The target is isoform 2 of calcium and integrin-binding family member 3.

Target sequence: MGNKQTVFTHEQLEAYQDNPFRQRIAQVFSEDGDGHMTLDNFLDMFSVMSEMAPRDLKAYYAFKIYDFNNDDYICAWDLEQTVTKLTRGGLSAEEVSLVCEKVLDEADGDHDGRLSLEDFQNMILRAPDFLSTFHIRI

Starting minibinder: MSIKEKLKKYIEENSEEMKELVEELEKLLKEAEDEEDEEKIIEVFIKVFAYFFSTMILILLYYIISN

Computed backbone of the complex, before any changes:
Amino acid sequence: MGNKQTVFTHEQLEAYQDNPFRQRIAQVFSEDGDGHMTLDNFLDMFSVMSEMAPRDLKAYYAFKIYDFNNDDYICAWDLEQTVTKLTRGGLSAEEVSLVCEKVLDEADGDHDGRLSLEDFQNMILRAPDFLSTFHIRI
Amino acid sequence: MSIKEKLKKYIEENSEEMKELVEELEKLLKEAEDEEDEEKIIEVFIKVFAYFFSTMILILLYYIISN
């Protein structure tokens, strides 16, 4: 269990994993960007997740959620944090770095070490199985 | 376990949890009558949304690692 184990406490995991995504989601889909949503706004969110919504729209909202500072880029640090959170700390630091390198190799058209919205959308649109694998009846 | 196998496991776990939450959300939407019911809907829906996008990105990562 040495240094390769996840060291997050229960409190740290709750605050860390919930806050970035929950706040970002509420801000992205609220009418005023303030995170205050109506039932209709939530039904619109559900519509975005449906198979009827195009993949580039889904990619747009995913990008906005992970662009933590709203500068239209996901930097390498943000990407590493995102991968760590998605895997709940189950990947080693070396494994996280390898995944992030692969993502940048695949998607970073400018080779500037960060992902633009266009890079992100192109990556998702080029994944031919993505739409059929991803469709979950919601 | 390899990275690929770990990602596949996370995808499967998230998909099962999301299915259960979607079923709960559908029941809440049918029964919604007042603002208290709307607050419950919001809470459950944010969980569904978080699992949806987490699963979407995990599937993409799995694809990238596999190629």
């Amino acid at each position: 269990m040495g240094n390769k184990q996840t060291v997050f406490t229960h409190e740290q995991l709750e605050a860390y994993q919930d806050n970035p995504f929950r706040q970002r989601i509420a801000q992205v889909f609220s009418e005023d960007g303030d995170g205050h949503m109506t039932l209709d706004n939530f039904l619109d969110m559900f519509s975005v997740m449906s198979e009827m919504a195009p993949r580039d729209l889904k990619a747009y909202y995913a990008f906005k959620i992970y662009d933590f500072n709203n500068d239209d880029y996901i930097c390498a640090w943000d990407l590493e944090q995102t991968v760590t959170k998605l895997t709940r700390g189950g990947l080693s630091a070396e494994e996280v770095s390898l995944v992030c390198e692969k993502v940048l190799d695949e998607a970073d058209g400018d080779h500037d070490g960060r992902l633009s919205l266009e890079d992100f959308q192109n990556m998702i649109l080029r994944a031919p199985d993505f739409l059929s694998t991803f469709h979950i009846r919601i | 376990m390899s990275i690929k196998e770990k990602l596949k496991k996370y995808i499967e776990e998230n998909s099962e949890e999301m299915k259960e939450l979607v079923e709960e959300l559908e029941k809440l939407l049918k029964e919604a009558e007042d603002e208290e019911d709307e607050e419950k809907i919001i809470e459950v829906f944010i969980k569904v949304f978080a699992y949806f996008f987490s699963t979407m990105i995990l599937i993409l990562l799995y694809y990238i690692i596999s190629n």

Every structure and binding outcome here is a computer prediction, with no laboratory measurement behind it.

The first mutant is Ile42→Ala/Ile59→Tyr, on the binder's second helix. Ile42 rests on target Phe42, and Ile59 on target Phe130, Thr133 and Phe134. Predicted binding holds steady, so the parent sequence, meaning the best design so far, stays as it is. Alanine lets go of the target and tyrosine keeps only Phe130, which suggests the lost contacts contribute little.

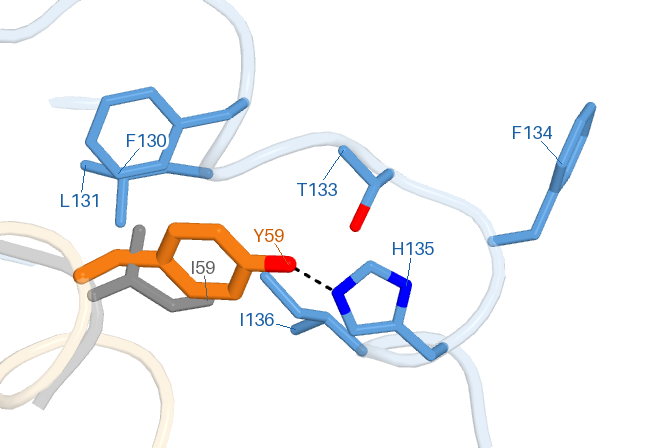
Ile59→Tyr near target Phe130, Thr133 and Phe134, with the old side chain gray, the new one orange and target residues blue. Throughout, dashed lines are the polar contacts of just the one model drawn; the text counts only contacts that most of the models share.

Ile46→Val/Leu58→Glu changes residues that lie against target Arg22 and Leu86, respectively. In a word, the prediction is worse. Both contacts survive, but glutamate puts a charge beside a greasy leucine, a plausible cost. The shorter valine may share the blame.

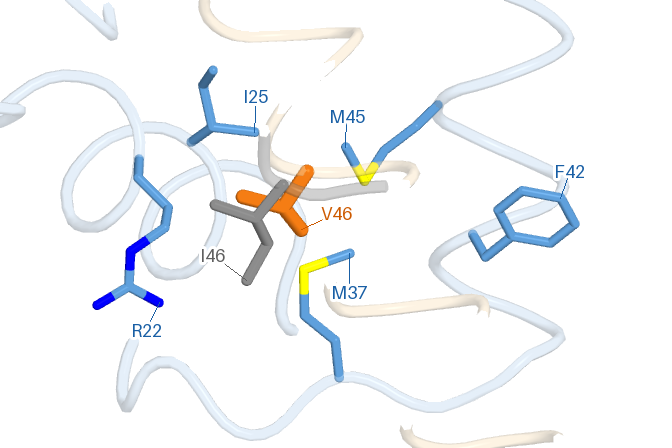
Ile46→Val with target Arg22, Ile25 and Met45.

In Met56→Leu/Ile65→Asp, the original methionine touches target Phe130, and the isoleucine touches target Val99 and Lys102. Against the parent sequence, this mutant loses heavily on predicted affinity. No reliable bound structure emerges, so there are no new contacts to inspect. Leucine may fit poorly where flexible methionine sat, or aspartate may be unwelcome beside Val99.

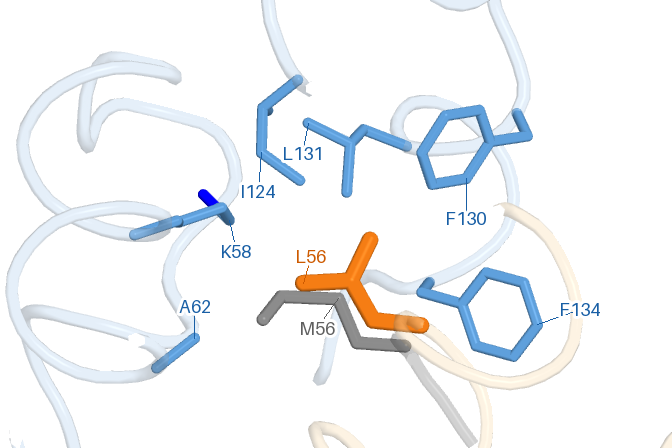
Met56→Leu among target Lys58, Phe130 and Phe134.

Ile42→Phe/Tyr51→Asp revisits the contact with target Phe42 and replaces a tyrosine that grazes target Arg88. The pair is predicted to be neutral for binding and is not kept. The new ring still meets Phe42, aspartate brushes target Asn19, and binder Ile57 loses target Phe120. With both alanine and phenylalanine tolerated, position 42 seems undemanding.

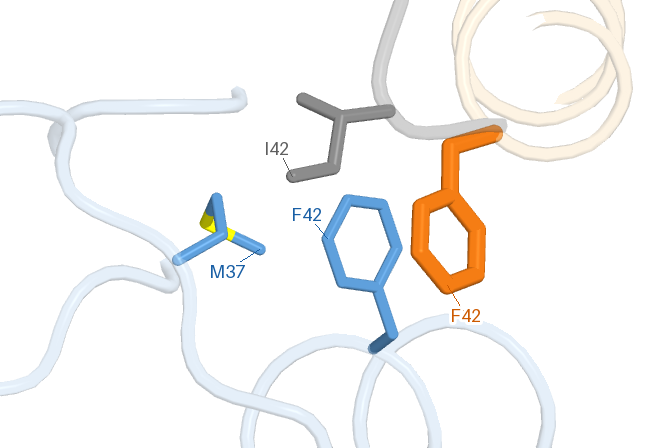
Ile42→Phe beside target Met37 and Phe42.

Ile3→Leu/Leu7→Asn moves to the first helix, where Ile3 lies on target Glu95, Leu98 and Val99, and Leu7 just reaches target Thr87. This mutant is predicted to be a weaker binder than the parent sequence. Leu3 adds target Leu91, but Asn7 has no stable partner, and the second helix loses contacts with target Lys102, Phe120 and Ile124. Leu7 may help position the helices.

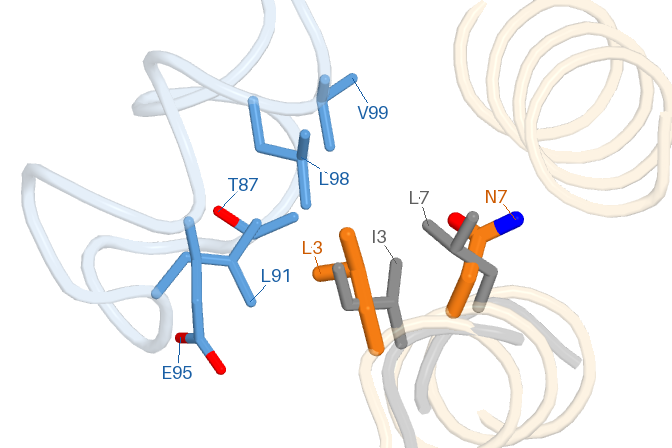
Ile3→Leu/Leu7→Asn with target Thr87, Leu91, Glu95, Leu98 and Val99.

Phe49→Ala/Ile57→Thr shrinks two interface residues. Phe49 sits against target Ile25, Phe29, Met45 and Met49, and Ile57 against target Tyr66, Leu86 and Phe120. With these replacements the binder is expected to hold the target more strongly, and the mutant becomes the parent sequence. Ala49 keeps both methionines, while binder Phe53 takes over Ile25 and Phe29. Thr57 stays on Leu86 and hydrogen bonds to Tyr66. Relief of crowding, a polar partner for the tyrosine, or both could explain the gain.

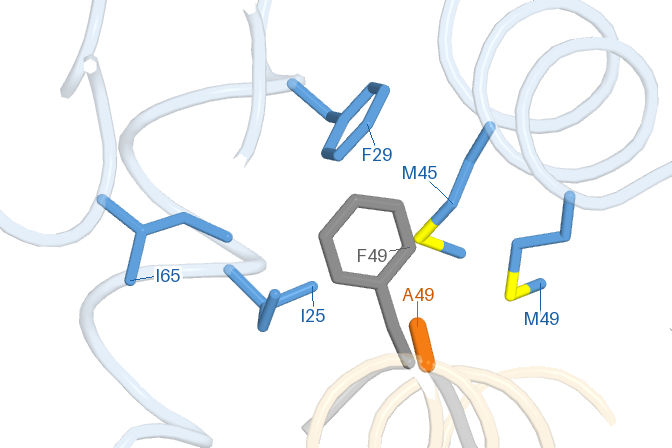
Phe49→Ala among target Ile25, Phe29, Met45 and Met49.

Met1→Lys/Leu29→Trp alters two residues that only skim the target, at Glu95 and Ile138 respectively. Predicted binding deteriorates. Neither new side chain settles on the target, and binder Val48 loses target Ile136. These small contact changes do not clearly explain the decline.

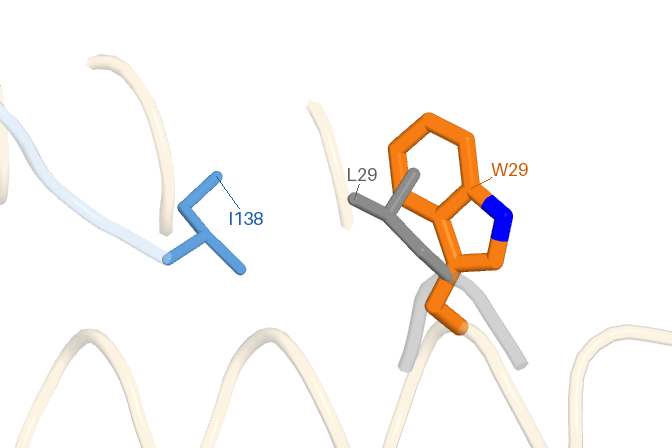
Leu29→Trp near target Ile138.

In Lys6→Phe/Phe52→Ser, the original lysine touches target Leu91 and forms a salt bridge with target Glu95. Phe52 nestles among target Met49, Lys58, Phe134, His135 and Ile136. The one-word forecast is worse. Phe6 finds target Thr87, Gly90 and Leu91, and Ser52 hydrogen bonds to the backbone of target Thr133 and His135. These additions probably cannot repay the loss of a salt bridge and a well-packed ring.

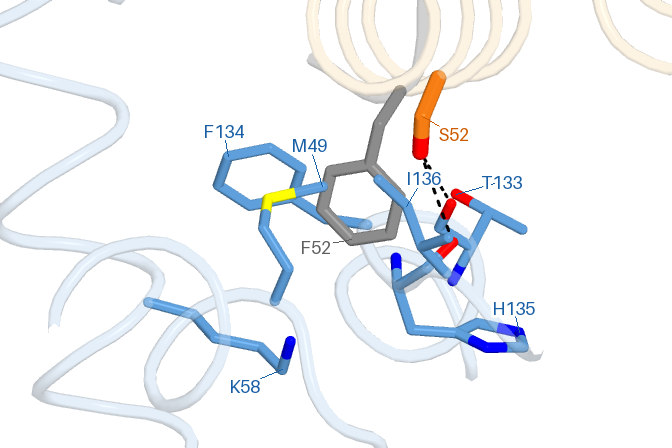
Phe52→Ser with target Met49, Lys58, Thr133, Phe134 and His135.

Leu7→Val/Ala50→Leu replaces the leucine near target Thr87 and an alanine that sits against target Asn19, with a backbone hydrogen bond to it. The mutant loses to the parent sequence on predicted affinity. Val7 makes no lasting contact. Leu50 reaches target Phe21 and Ile25, but the Asn19 bond disappears and binder Phe53 loses Ile25. The larger residue may be displacing its neighbors, though shortening Leu7 could also matter.

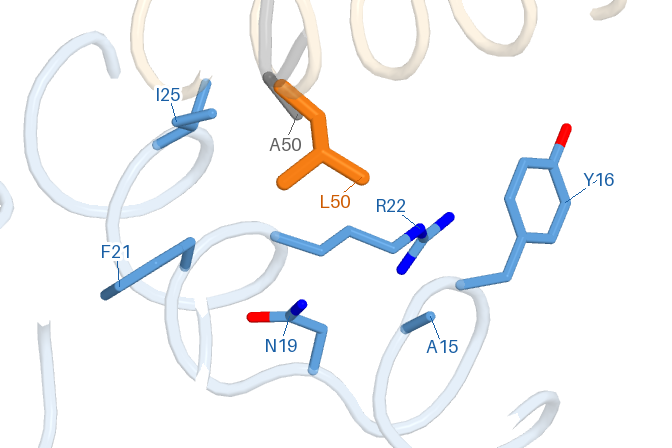
Ala50→Leu near target Asn19, Phe21 and Ile25.

Met56→Arg/Tyr63→Phe changes a methionine now lying on target Lys58 and Phe134, and a tyrosine on target Pro128. The pair is predicted to be very unfavorable for binding, and the complex cannot be modelled with confidence. Arginine would bring a positive charge close to Lys58 in largely oily surroundings. Both mutants lacking Met56 fare badly, hinting that it matters, although each carries another replacement.

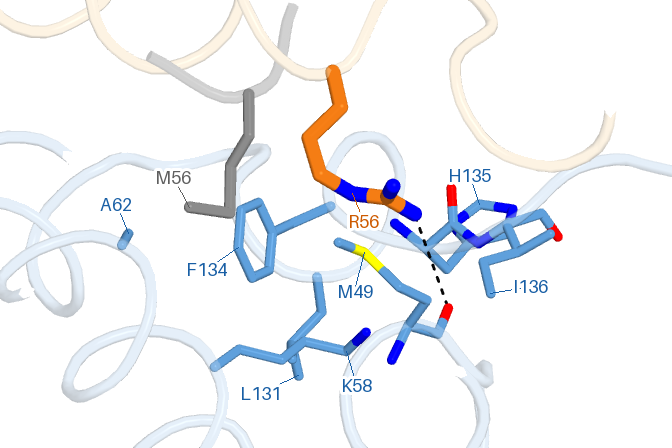
Met56→Arg among target Met49, Lys58, Leu131 and Phe134.

Ala49→Glu/Tyr63→Ile acts on the alanine beside target Met45 and Met49, and again on the tyrosine at target Pro128. Compared with the parent sequence, this is predicted to be the weaker binder. Ile63 shifts to target Ala127 and Phe130. Glu49 adds target Ile25 to the two methionines, but burying a carboxylate among them is likely to be costly.

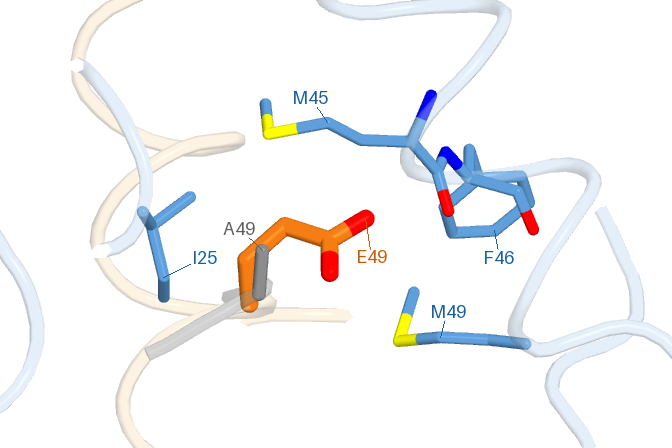
Ala49→Glu with target Ile25, Met45 and Met49.

Leu61→Phe/Tyr63→Arg pairs that same tyrosine on target Pro128 with a leucine that rests on target Val99. Edited this way, the binder is expected to bind more strongly, and both replacements enter the parent sequence. Phe61 reaches target Leu79, Val83, Leu86 and Val103, whereas Arg63 only grazes target Ala127 and Asp129. The ring filling a hydrophobic pocket is the likelier explanation, though neither replacement is tested alone.

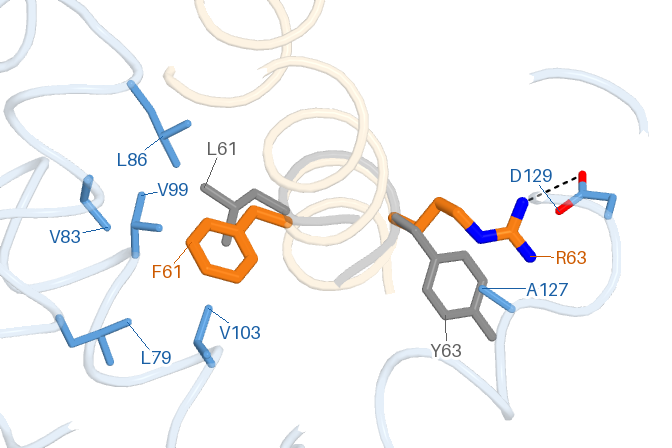
Leu61→Phe/Tyr63→Arg with target Leu79, Val83, Leu86, Val103, Ala127 and Asp129.

In Phe53→Ile/Thr55→Ile, the original ring is surrounded by target Ile25, Phe29, Lys58, Tyr61, Ala62 and Ile65, with a backbone hydrogen bond to target Tyr66. Thr55 touches target Phe134. Predicted binding deteriorates sharply. Ile53 contacts target Phe21, Ile65, Tyr66 and Phe134, giving up most of the ring's partners and the hydrogen bond, while Ile55 has no steady partner. Isoleucine seems too small and too differently shaped for this pocket.

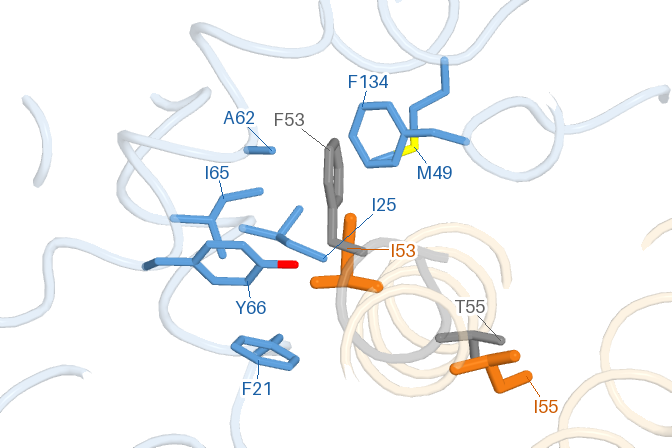
Phe53→Ile/Thr55→Ile with target Phe21, Ile65, Tyr66 and Phe134.

Asn14→Gln/Phe53→Ile combines the same replacement of the pocket-filling ring with one at an asparagine that brushes target Arg88. Summed up briefly, the prediction is far worse. Gln14 makes only glancing contacts, and Ile53 touches target Ile25, Met49 and Tyr66. A new salt bridge from binder Glu17 to Arg88 brings no rescue. Two large drops sharing Phe53→Ile point to the lost ring as the likely cause.

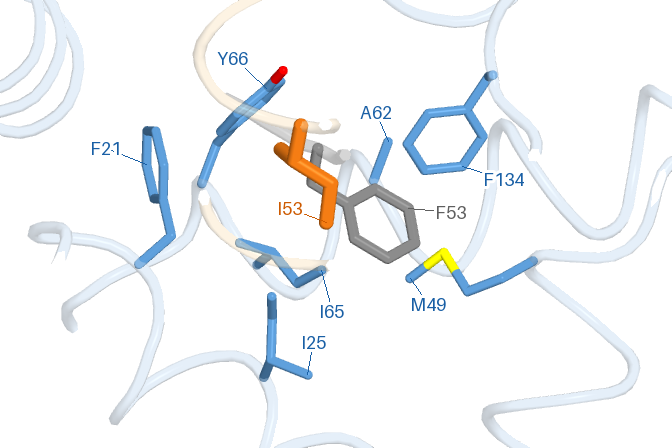
Phe53→Ile with target Ile25, Met49 and Tyr66.

Glu26→Arg/Ala50→Arg replaces a glutamate at the fringe of target Arg137 and Ile138, and the alanine on target Asn19 and Phe21. Against the parent sequence, the mutant loses on computed affinity. Arg26 hydrogen bonds to the backbone of Arg137. Arg50 touches target Asn19, Arg22 and Ile25, but the hydrogen bond to Asn19 goes, and binder Ile46 and Phe53 both lose Ile25. Bulk at position 50 again looks disruptive, here with a like charge nearby.

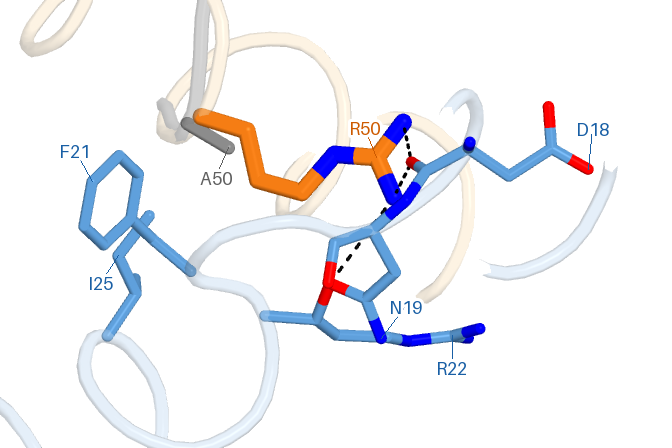
Ala50→Arg beside target Asn19, Arg22 and Ile25.

Ala50→Leu/Leu58→Gln returns to the alanine by target Asn19 and Phe21, and to the leucine on target Leu86. The combination is predicted to be strongly unfavorable for binding. Leu50 adds target Ile25 but again forfeits the hydrogen bond to Asn19. Gln58 hydrogen bonds to the backbone of Leu86, while binder Tyr51 loses its bond to target Arg88. Both replacements are suspect, since every mutant that enlarges position 50 or makes 58 polar has fallen behind.

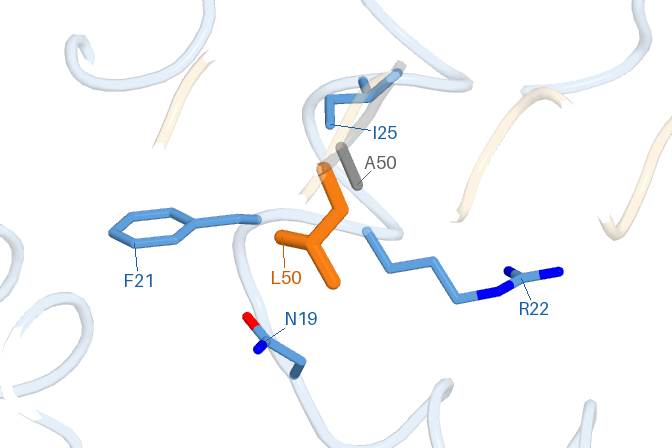
Ala50→Leu with target Asn19, Phe21, Arg22 and Ile25.

In Ile46→Leu/Leu60→Ala, the original isoleucine contacts target Arg22, Ile25 and Met37, and the leucine contacts target Met123 and Ile124. The mutant is predicted to be the stronger binder and becomes the parent sequence. Leu46 trades Met37 for target Met45, and Ala60 keeps both partners despite its size. Binder Glu43 gains a salt bridge to Arg22, and binder Phe52 moves from target Phe134 to Phe130. The helix may be seating more comfortably, through either replacement or both.

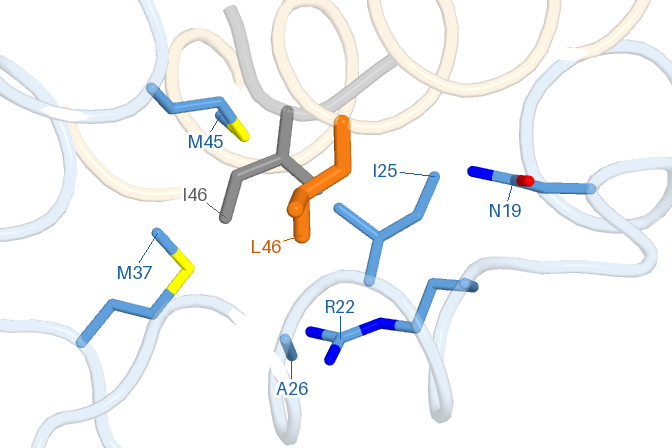
Ile46→Leu among target Arg22, Ile25, Met37 and Met45.

Glu24→Tyr/Glu33→Asp changes a first-helix residue and a loop residue, neither in steady contact with the target. So edited, the binder is expected to bind about as strongly, and the parent sequence stands. The new side chains also stay off the target, which probably explains the indifference.

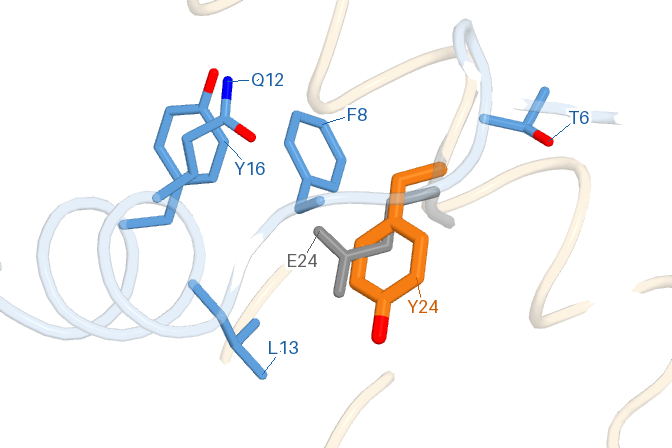
Glu24→Tyr with target Phe8, Gln12, Leu13 and Tyr16.

The best design overall carries Ile46→Leu/Phe49→Ala/Ile57→Thr/Leu60→Ala/Leu61→Phe/Tyr63→Arg. It is predicted to bind far better than the starting minibinder, with a confidently modelled interface.

Final sequence: MSIKEKLKKYIEENSEEMKELVEELEKLLKEAEDEEDEEKIIEVFLKVAAYFFSTMTLIAFYRIISN

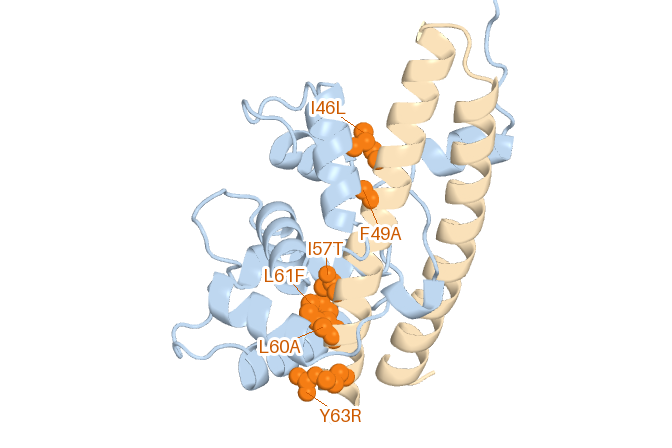
The final complex, with the target pale blue, the binder pale orange and side chains that differ from the start shown as orange spheres.

For this target, the predictions favor a mostly hydrophobic second helix with large and small side chains in the right places. Phenylalanine at binder position 53 has the strongest support, in the pocket around target Phe29, Tyr61 and Ile65. Phe52 and Met56 near target Lys58 and Phe130 look worth keeping, as does Phe61 against target Val83, Leu86 and Val103. Aliphatic residues suit binder positions 46, 58 and 65, and alanine suits 49, 50 and 60. Binder Phe45 and Ile64 also pack broadly, but remain untested.

Polar groups appear useful where they have a partner: in the final model, binder Thr57 bonds to target Tyr66, and binder Lys6, Glu43 and Arg63 pair with target Glu95, Arg22 and Glu106, respectively. Binder position 42 seems forgiving. The predictions discourage removing the rings at 52 and 53, enlarging 50, replacing Leu7 or Met56, and putting charges on the oily contacts at 49, 58 and 65. Because the replacements come in pairs, each preference for a single position is an inference.